The target is a thiosulfate sulfurtransferase from a Marinimicrobia bacterium, and the starting design is an 81-residue helical minibinder that rests against it mainly through its second helix.

Target sequence: MSFQDISIKDFKRDLKHKALIIDIRDEESYHRGNISGSVNYNSEDIIKLIEESVKKEQRNKNIVICCYHGNSSRKVASFLSENGFNNIYSLIGGFSAWQNS

Starting design: MSADEVIEFLIRRLDEEAEEYGSADLLVLALKVALAKRRGKSLDEILNILRDFIREGIRRGGSREIIQTVIDILEEGERKR

Computed backbone of the complex, before any changes:
Amino acid sequence: MSFQDISIKDFKRDLKHKALIIDIRDEESYHRGNISGSVNYNSEDIIKLIEESVKKEQRNKNIVICCYHGNSSRKVASFLSENGFNNIYSLIGGFSAWQNS
Amino acid sequence: MSADEVIEFLIRRLDEEAEEYGSADLLVLALKVALAKRRGKSLDEILNILRDFIREGIRRGGSREIIQTVIDILEEGERKR
Repeated sequence: MSFQDISIKDFKRDLKHKALIIDIRDEESYHRGNISGSVNYNSEDIIKLIEESVKKEQRNKNIVICCYHGNSSRKVASFLSENGFNNIYSLIGGFSAWQNS
Repeated sequence: MSADEVIEFLIRRLDEEAEEYGSADLLVLALKVALAKRRGKSLDEILNILRDFIREGIRRGGSREIIQTVIDILEEGERKR
């Protein structure tokens, strides 16, 4: 019932091609630039995701949480890991690190 | 305004402020309240979520006044029976 931090390097290698990439930044920031393939989620979207975790196959879905700098995503990742998900990751450095990589 | 409507208003306001100020603490609070409401938790259980946030987040609160106002409204509604 815990999340893992993941570096940009490991994310690109292991997860970008297969994980659900959730961007929790504000809508305006997301539209100005985001990780290709990511989706912008608010609280309602995250609650719907949690409802899916009742199904066993959804509990092991790889999910990467991205915020702007990597701090906020850890709190949301912790919440998700406590609420049914086994493979939650927080992207170290967030979108800012992604942009500079 | 019913307790349900007040709680829905709070969730929307927390989402808006979390986005506007980039606050993960507010986003997580919105998530906790929304999930509790969706799972049919009691008003007391939802109030405890809000009270815990106020207690923990004294240094974090841009939205403390709004949250406290909602607590006061919900508590007042419970007493006027």

On that helix, binder L27, V28, L31, A34 and L35 cover a largely hydrophobic patch that includes target I24, I46, I47, V76 and F79. Binder D25 and R38 flank them with salt bridges to target K75 and E51, while binder D15, on helix 1, hydrogen-bonds to target S43. All structures and outcomes here are computed predictions, not measurements. Each mutant is built on and compared with the template, the best design so far.

Problem: Would you expect E19S with A24G to destabilise the complex?

Solution: No, it is likely stabilised greatly, and this mutant becomes the template. Binder A24 packed against target S72 and K75, whereas G24 makes a backbone hydrogen bond to that serine. On helix 1, S19 largely withdraws from target D26, perhaps easing repulsion between two acids. Either substitution could be responsible.

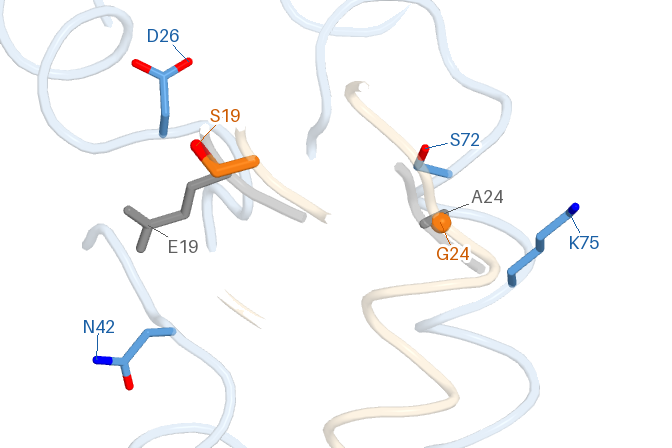
E19S and A24G near target D26, S72 and K75, with old side chains gray, new ones orange and target residues blue. Each close-up shows one of several predicted models, with close polar atoms joined by dashes; the description keeps to bonds found in a majority of the models.

Problem: Does V28A improve predicted binding, or is it a liability?

Solution: It is predicted to be a severe liability. Binder V28 lay against target K75 and V76, but alanine reaches neither steadily, and binder D25 also stops packing there. The missing methyl groups probably leave a gap.

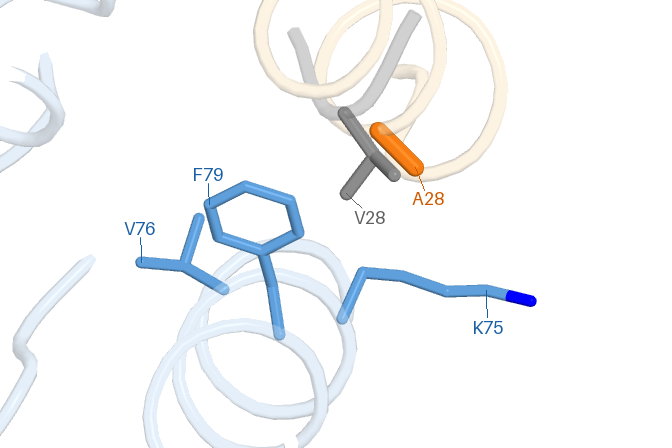
V28A beside target K75, V76 and F79.

Problem: How does the G24R, L35F mutant stack up against the template?

Solution: It is predicted to fall far behind, with no reliable bound arrangement. Both substitutions add bulk to helix 2, where G24 bonded to target S72 and L35 met target I47. Crowding is plausible, but neither can be singled out.

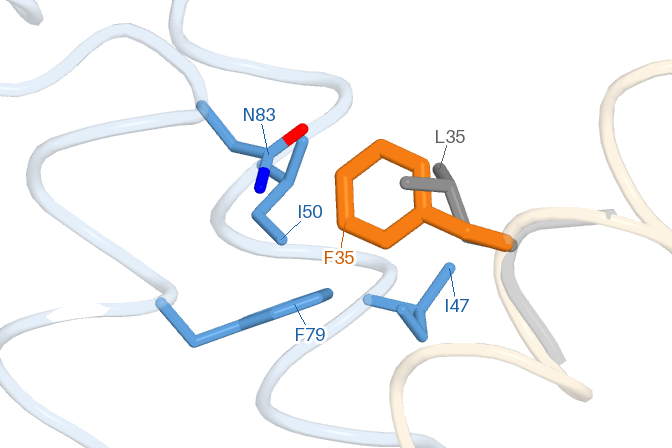
L35F overlaid on the template's pose, near target I47, I50, F79 and N83.

Problem: Suppose G22N is introduced. What happens to binding?

Solution: Predicted binding stays put. This binder loop residue trades a backbone hydrogen bond to target S72 for packing against target Y68, and binder R39 takes over from R38 in the salt bridge to target E51. The exchanges may roughly cancel, and the template is kept.

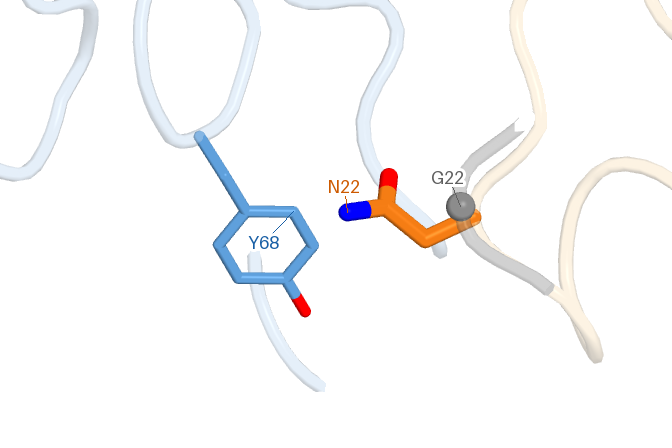
G22N beside target Y68.

Problem: What is the expected binding outcome of G22Q with D25E?

Solution: It is likely comparable to the template, which stays. Binder Q22 keeps the backbone bond to target S72, an interaction that needs no particular side chain. Binder E25 still leans on target K75 but loses the salt bridge, suggesting that the bridge is dispensable.

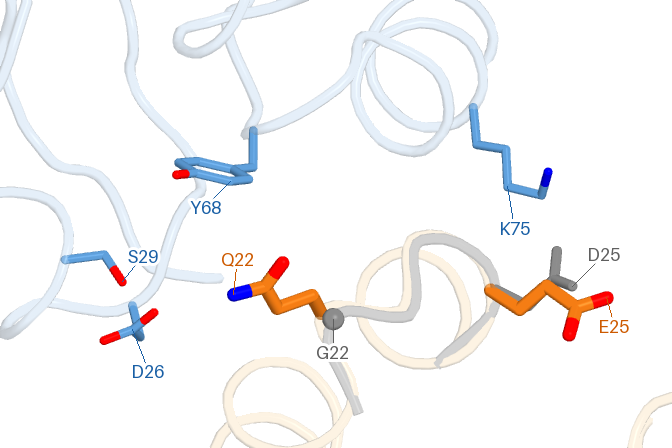
G22Q and D25E with target D26, S29, Y68 and K75.

Problem: The S23N, V28T, L31N mutant and the template are predicted to bind about equally. True or false?

Solution: False; its predicted binding is far worse, and it cannot be placed with confidence. Binder loop residue S23 only grazed target S72, but binder V28 and L31 covered target I46, I47, V76 and F79. Burying new polar groups there may be costly, though the individual effects are unknown.

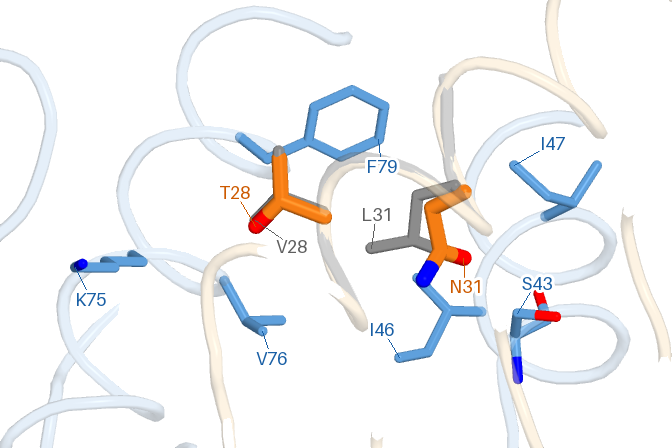
V28T and L31N overlaid on the template's pose, near target I46, I47, V76 and F79.

Problem: Would you expect E8K with L31H to destabilise the complex?

Solution: Yes, it is likely destabilised. Binder position 8 has no steady contact before or after. Binder H31 gains a hydrogen bond to target S43 and touches target V76, but gives up target I47. The polar ring may fit this patch less well than leucine.

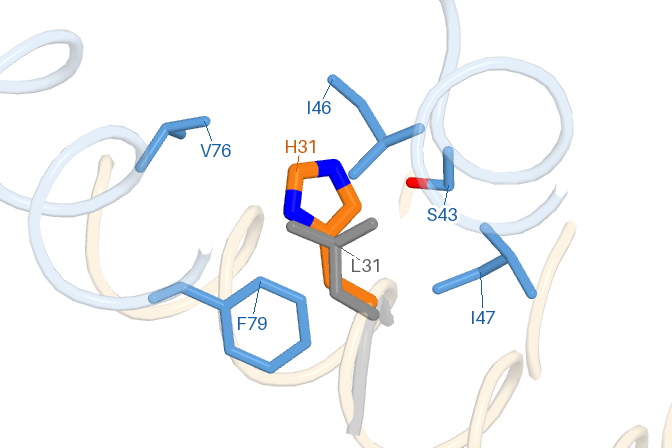
L31H among target S43, I46, I47, V76 and F79.

Problem: Is G24S with L31I an improvement or a liability?

Solution: It is a large liability for predicted binding. Binder S24 touches target S72 without glycine's backbone bond, I31 loses target I47, and binder V28 loses target V76. Both the departure from glycine and isoleucine's branching near the backbone could disturb how helix 2 sits.

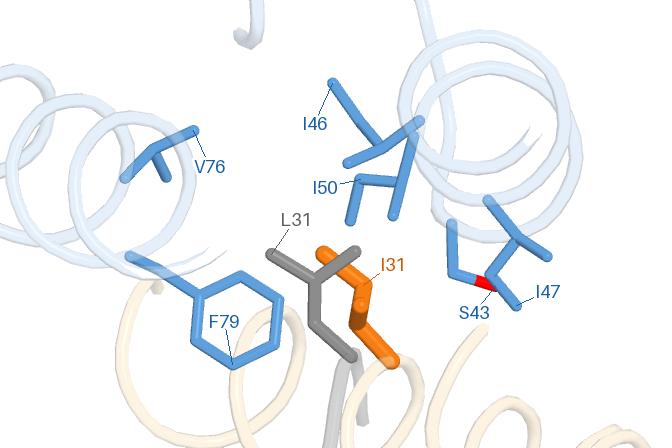
L31I among target S43, I46, I47 and F79.

Problem: How does L31S compare with the template on binding?

Solution: It is predicted to come out ahead, and it is carried forward. Of leucine's contacts, serine keeps only target F79. However, binder L27 now reaches target N42 and I46, and binder D15 bonds to the backbone of target S43. The small residue may let its neighbours settle closer.

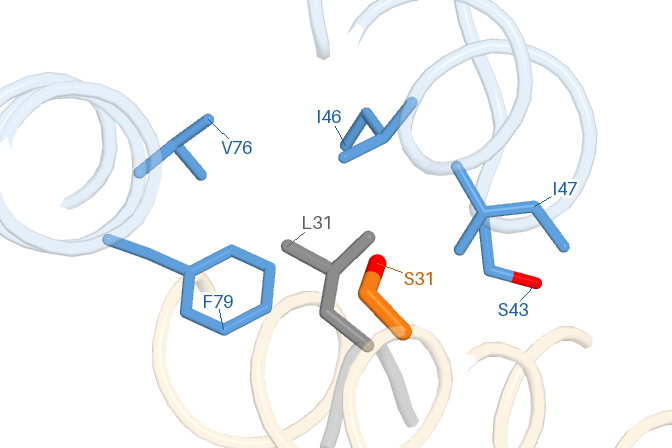
L31S with target S43, I46, I47 and F79.

Problem: What happens to binding if S19F, A34V and D44E are introduced?

Solution: Predicted binding increases, and all three enter the template. Where serine hardly reached, binder F19 lies against target R25, D26 and N42. Binder V34 keeps alanine's contact with target I47 and adds target S43 and E44. The binder's own position 44, on helix 3, stays out of contact, so added packing is the likelier cause.

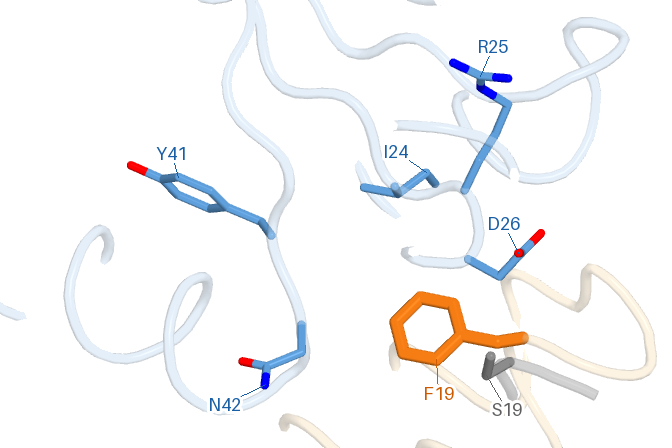
S19F near target R25, D26 and N42.

Problem: What outcome is expected for L27E with V34R, relative to the template?

Solution: Binding is likely much impaired, and no dependable placement emerges. Binder L27 nestled against target I24, I46 and V76, and V34 against target I47. Charged side chains probably suit these hydrophobic surroundings poorly, since burial strips away their water.

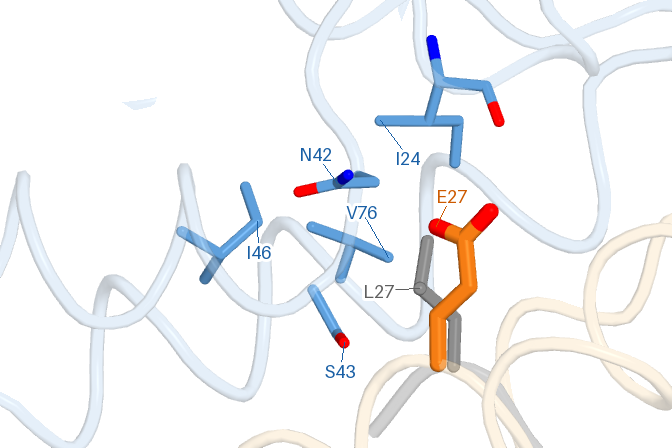
L27E among target I24, I46 and V76.

Problem: The I73V mutant and the template are predicted to bind about equally. True or false?

Solution: True, the predictions are about equal, and the template stands. This binder position is on helix 4, where neither side chain makes lasting contact with the target.

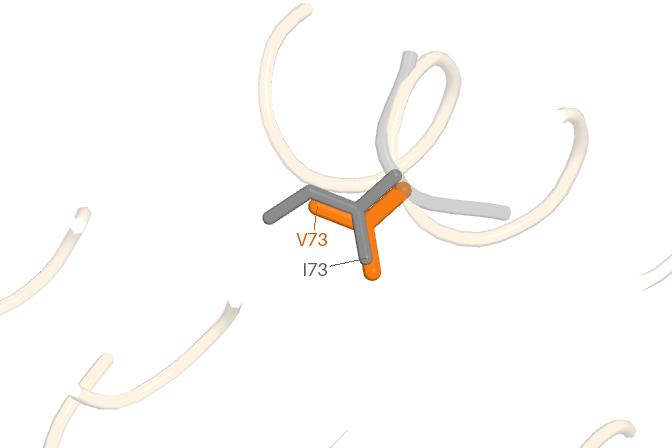
I73V, with no target residue near enough to draw.

Problem: Would you expect D15E with L35W to destabilise the complex?

Solution: No, it is likely stabilised, and both substitutions are kept. Binder E15 preserves aspartate's hydrogen bonds to target S43. Binder L35 met only target I47, whereas W35 also covers target I50, F79 and N83. The broad ring plausibly outweighs losses elsewhere, such as binder L27 leaving target V76, though it is not tested alone.

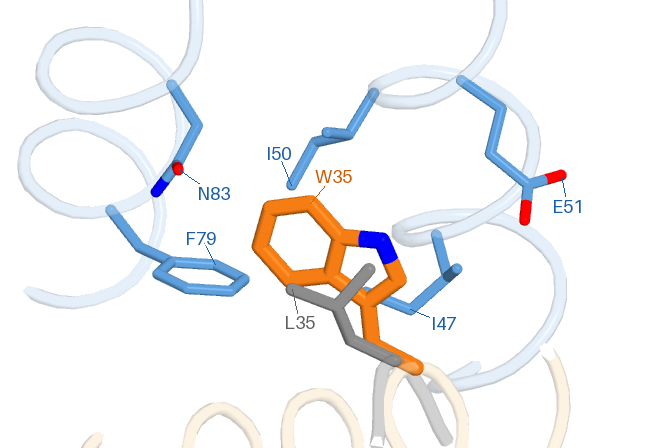
L35W with target I47, I50, F79 and N83.

Problem: Does G22E help predicted binding or hurt it?

Solution: Neither; it is predicted to be neutral and is not adopted. In this template, binder G22 merely brushes target Y68 and S72. Glutamate packs against the tyrosine and hydrogen-bonds to target H69, but these new contacts bring no evident benefit.

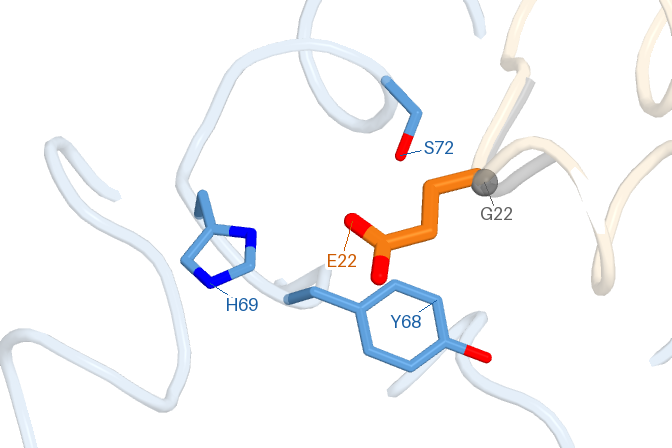
G22E near target Y68, H69 and S72.

Problem: Where does the E15N, S31H mutant stand against the template?

Solution: It falls behind in predicted binding. Binder N15 still bonds to target S43, but no longer to its backbone. Binder H31 bonds to that serine and trades target I47 for I46 and F79, while binder L27 loses target S43 and I46. Poorer anchoring, displacement of L27 or both could explain it.

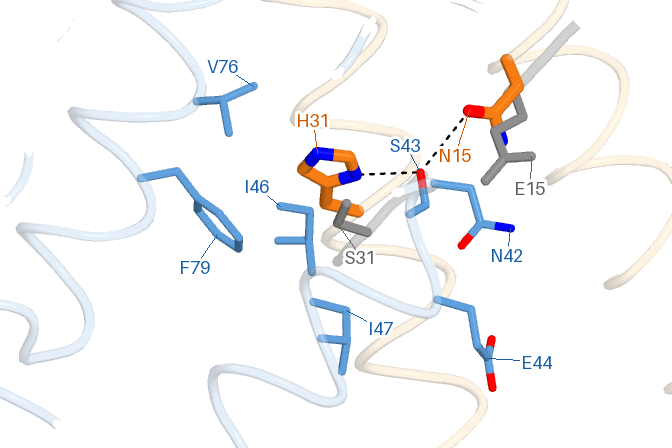
E15N and S31H around target S43, I46, I47 and F79.

Problem: If E15A and K32G are introduced, what happens to binding?

Solution: Predicted binding drops sharply, leaving the bound position uncertain. Alanine cannot make the side-chain bonds of binder E15 to target S43. Glycine removes the binder side chain that rested on target F79 and may also loosen helix 2. Either loss could matter.

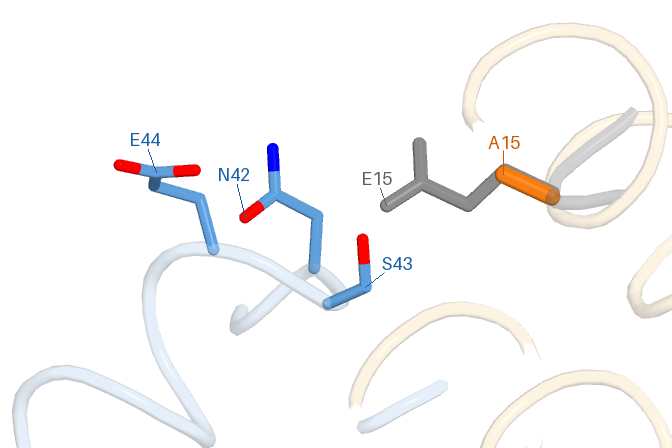
E15A overlaid on the template's pose, near target N42, S43 and E44.

Problem: What binding outcome do you expect from L27P with A30F?

Solution: Binding is likely impaired severely, with no trustworthy model of the complex. Binder L27 contacted target I24, S43 and I46, while A30 just skimmed target S43. Proline may distort helix 2, and phenylalanine may lack room.

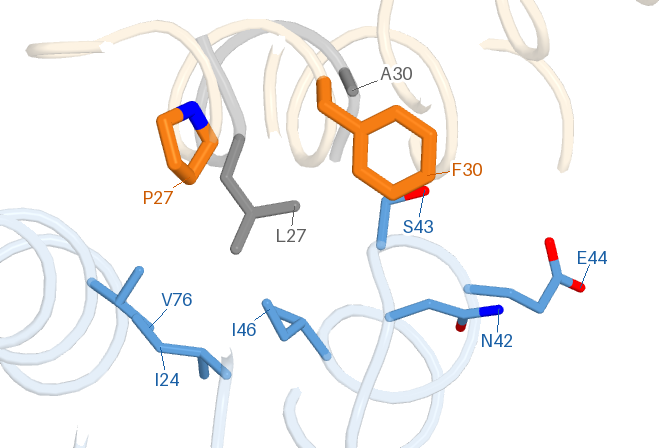
L27P and A30F overlaid on the template's pose, near target I24, S43 and I46.

Problem: The G22V, S31Y mutant and the template are predicted to bind about equally. True or false?

Solution: True, they are modelled as roughly level, so the template remains. Binder V22 rests on target Y68, and Y31 exchanges target I47 for I46, V76 and F79. Meanwhile, binder L27 loses target S43 and I46, and E15 loses its bond to the target backbone. Tyrosine's packing may repay what its neighbours give up.

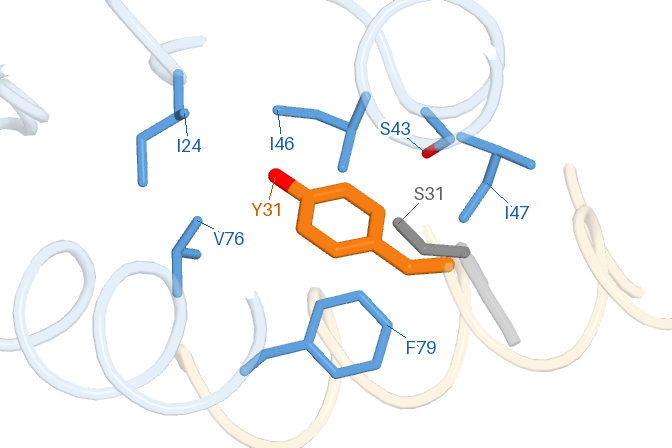
S31Y among target S43, I46, V76 and F79.

The best design overall carries D15E, E19F, A24G, L31S, A34V, L35W and D44E. It has a confidently modelled interface and is predicted to bind far better than the start.

Final design: MSADEVIEFLIRRLEEEAFEYGSGDLLVLASKVVWAKRRGKSLEEILNILRDFIREGIRRGGSREIIQTVIDILEEGERKR

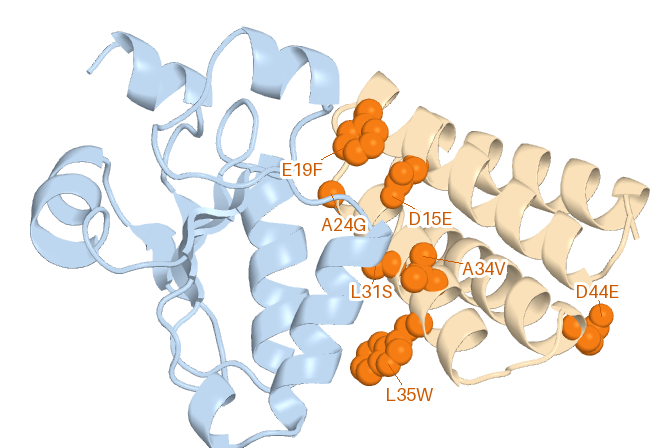
The final complex, with the target pale blue, the binder pale orange and side chains that differ from the start as orange spheres.

The predictions favor a binder helix that presents hydrophobic L27, V28, V34 and a broad W35 to the patch formed by target I24, I46, I47, I50, V76 and F79. Of these binder residues, only V28 is tested alone. Around them, they favor binder E15 bonding to target S43, an aromatic residue at 19 against target R25 and D26, and glycine at 24. Binder K32 adds packing, while D25 and R38 meet opposite charges at the edges. At binder position 31, serine beats leucine, yet tyrosine is tolerated in a paired mutant, so size alone is no guide. Binder loop position 22 accepts varied side chains.

The predictions disfavor trimming binder V28 to alanine. On the evidence of combined substitutions, they also disfavor charges at binder positions 27 and 34, larger residues at 24, histidine, asparagine or isoleucine at 31, lost hydrogen bonds at 15, and proline at 27 or glycine at 32 within the contact helix.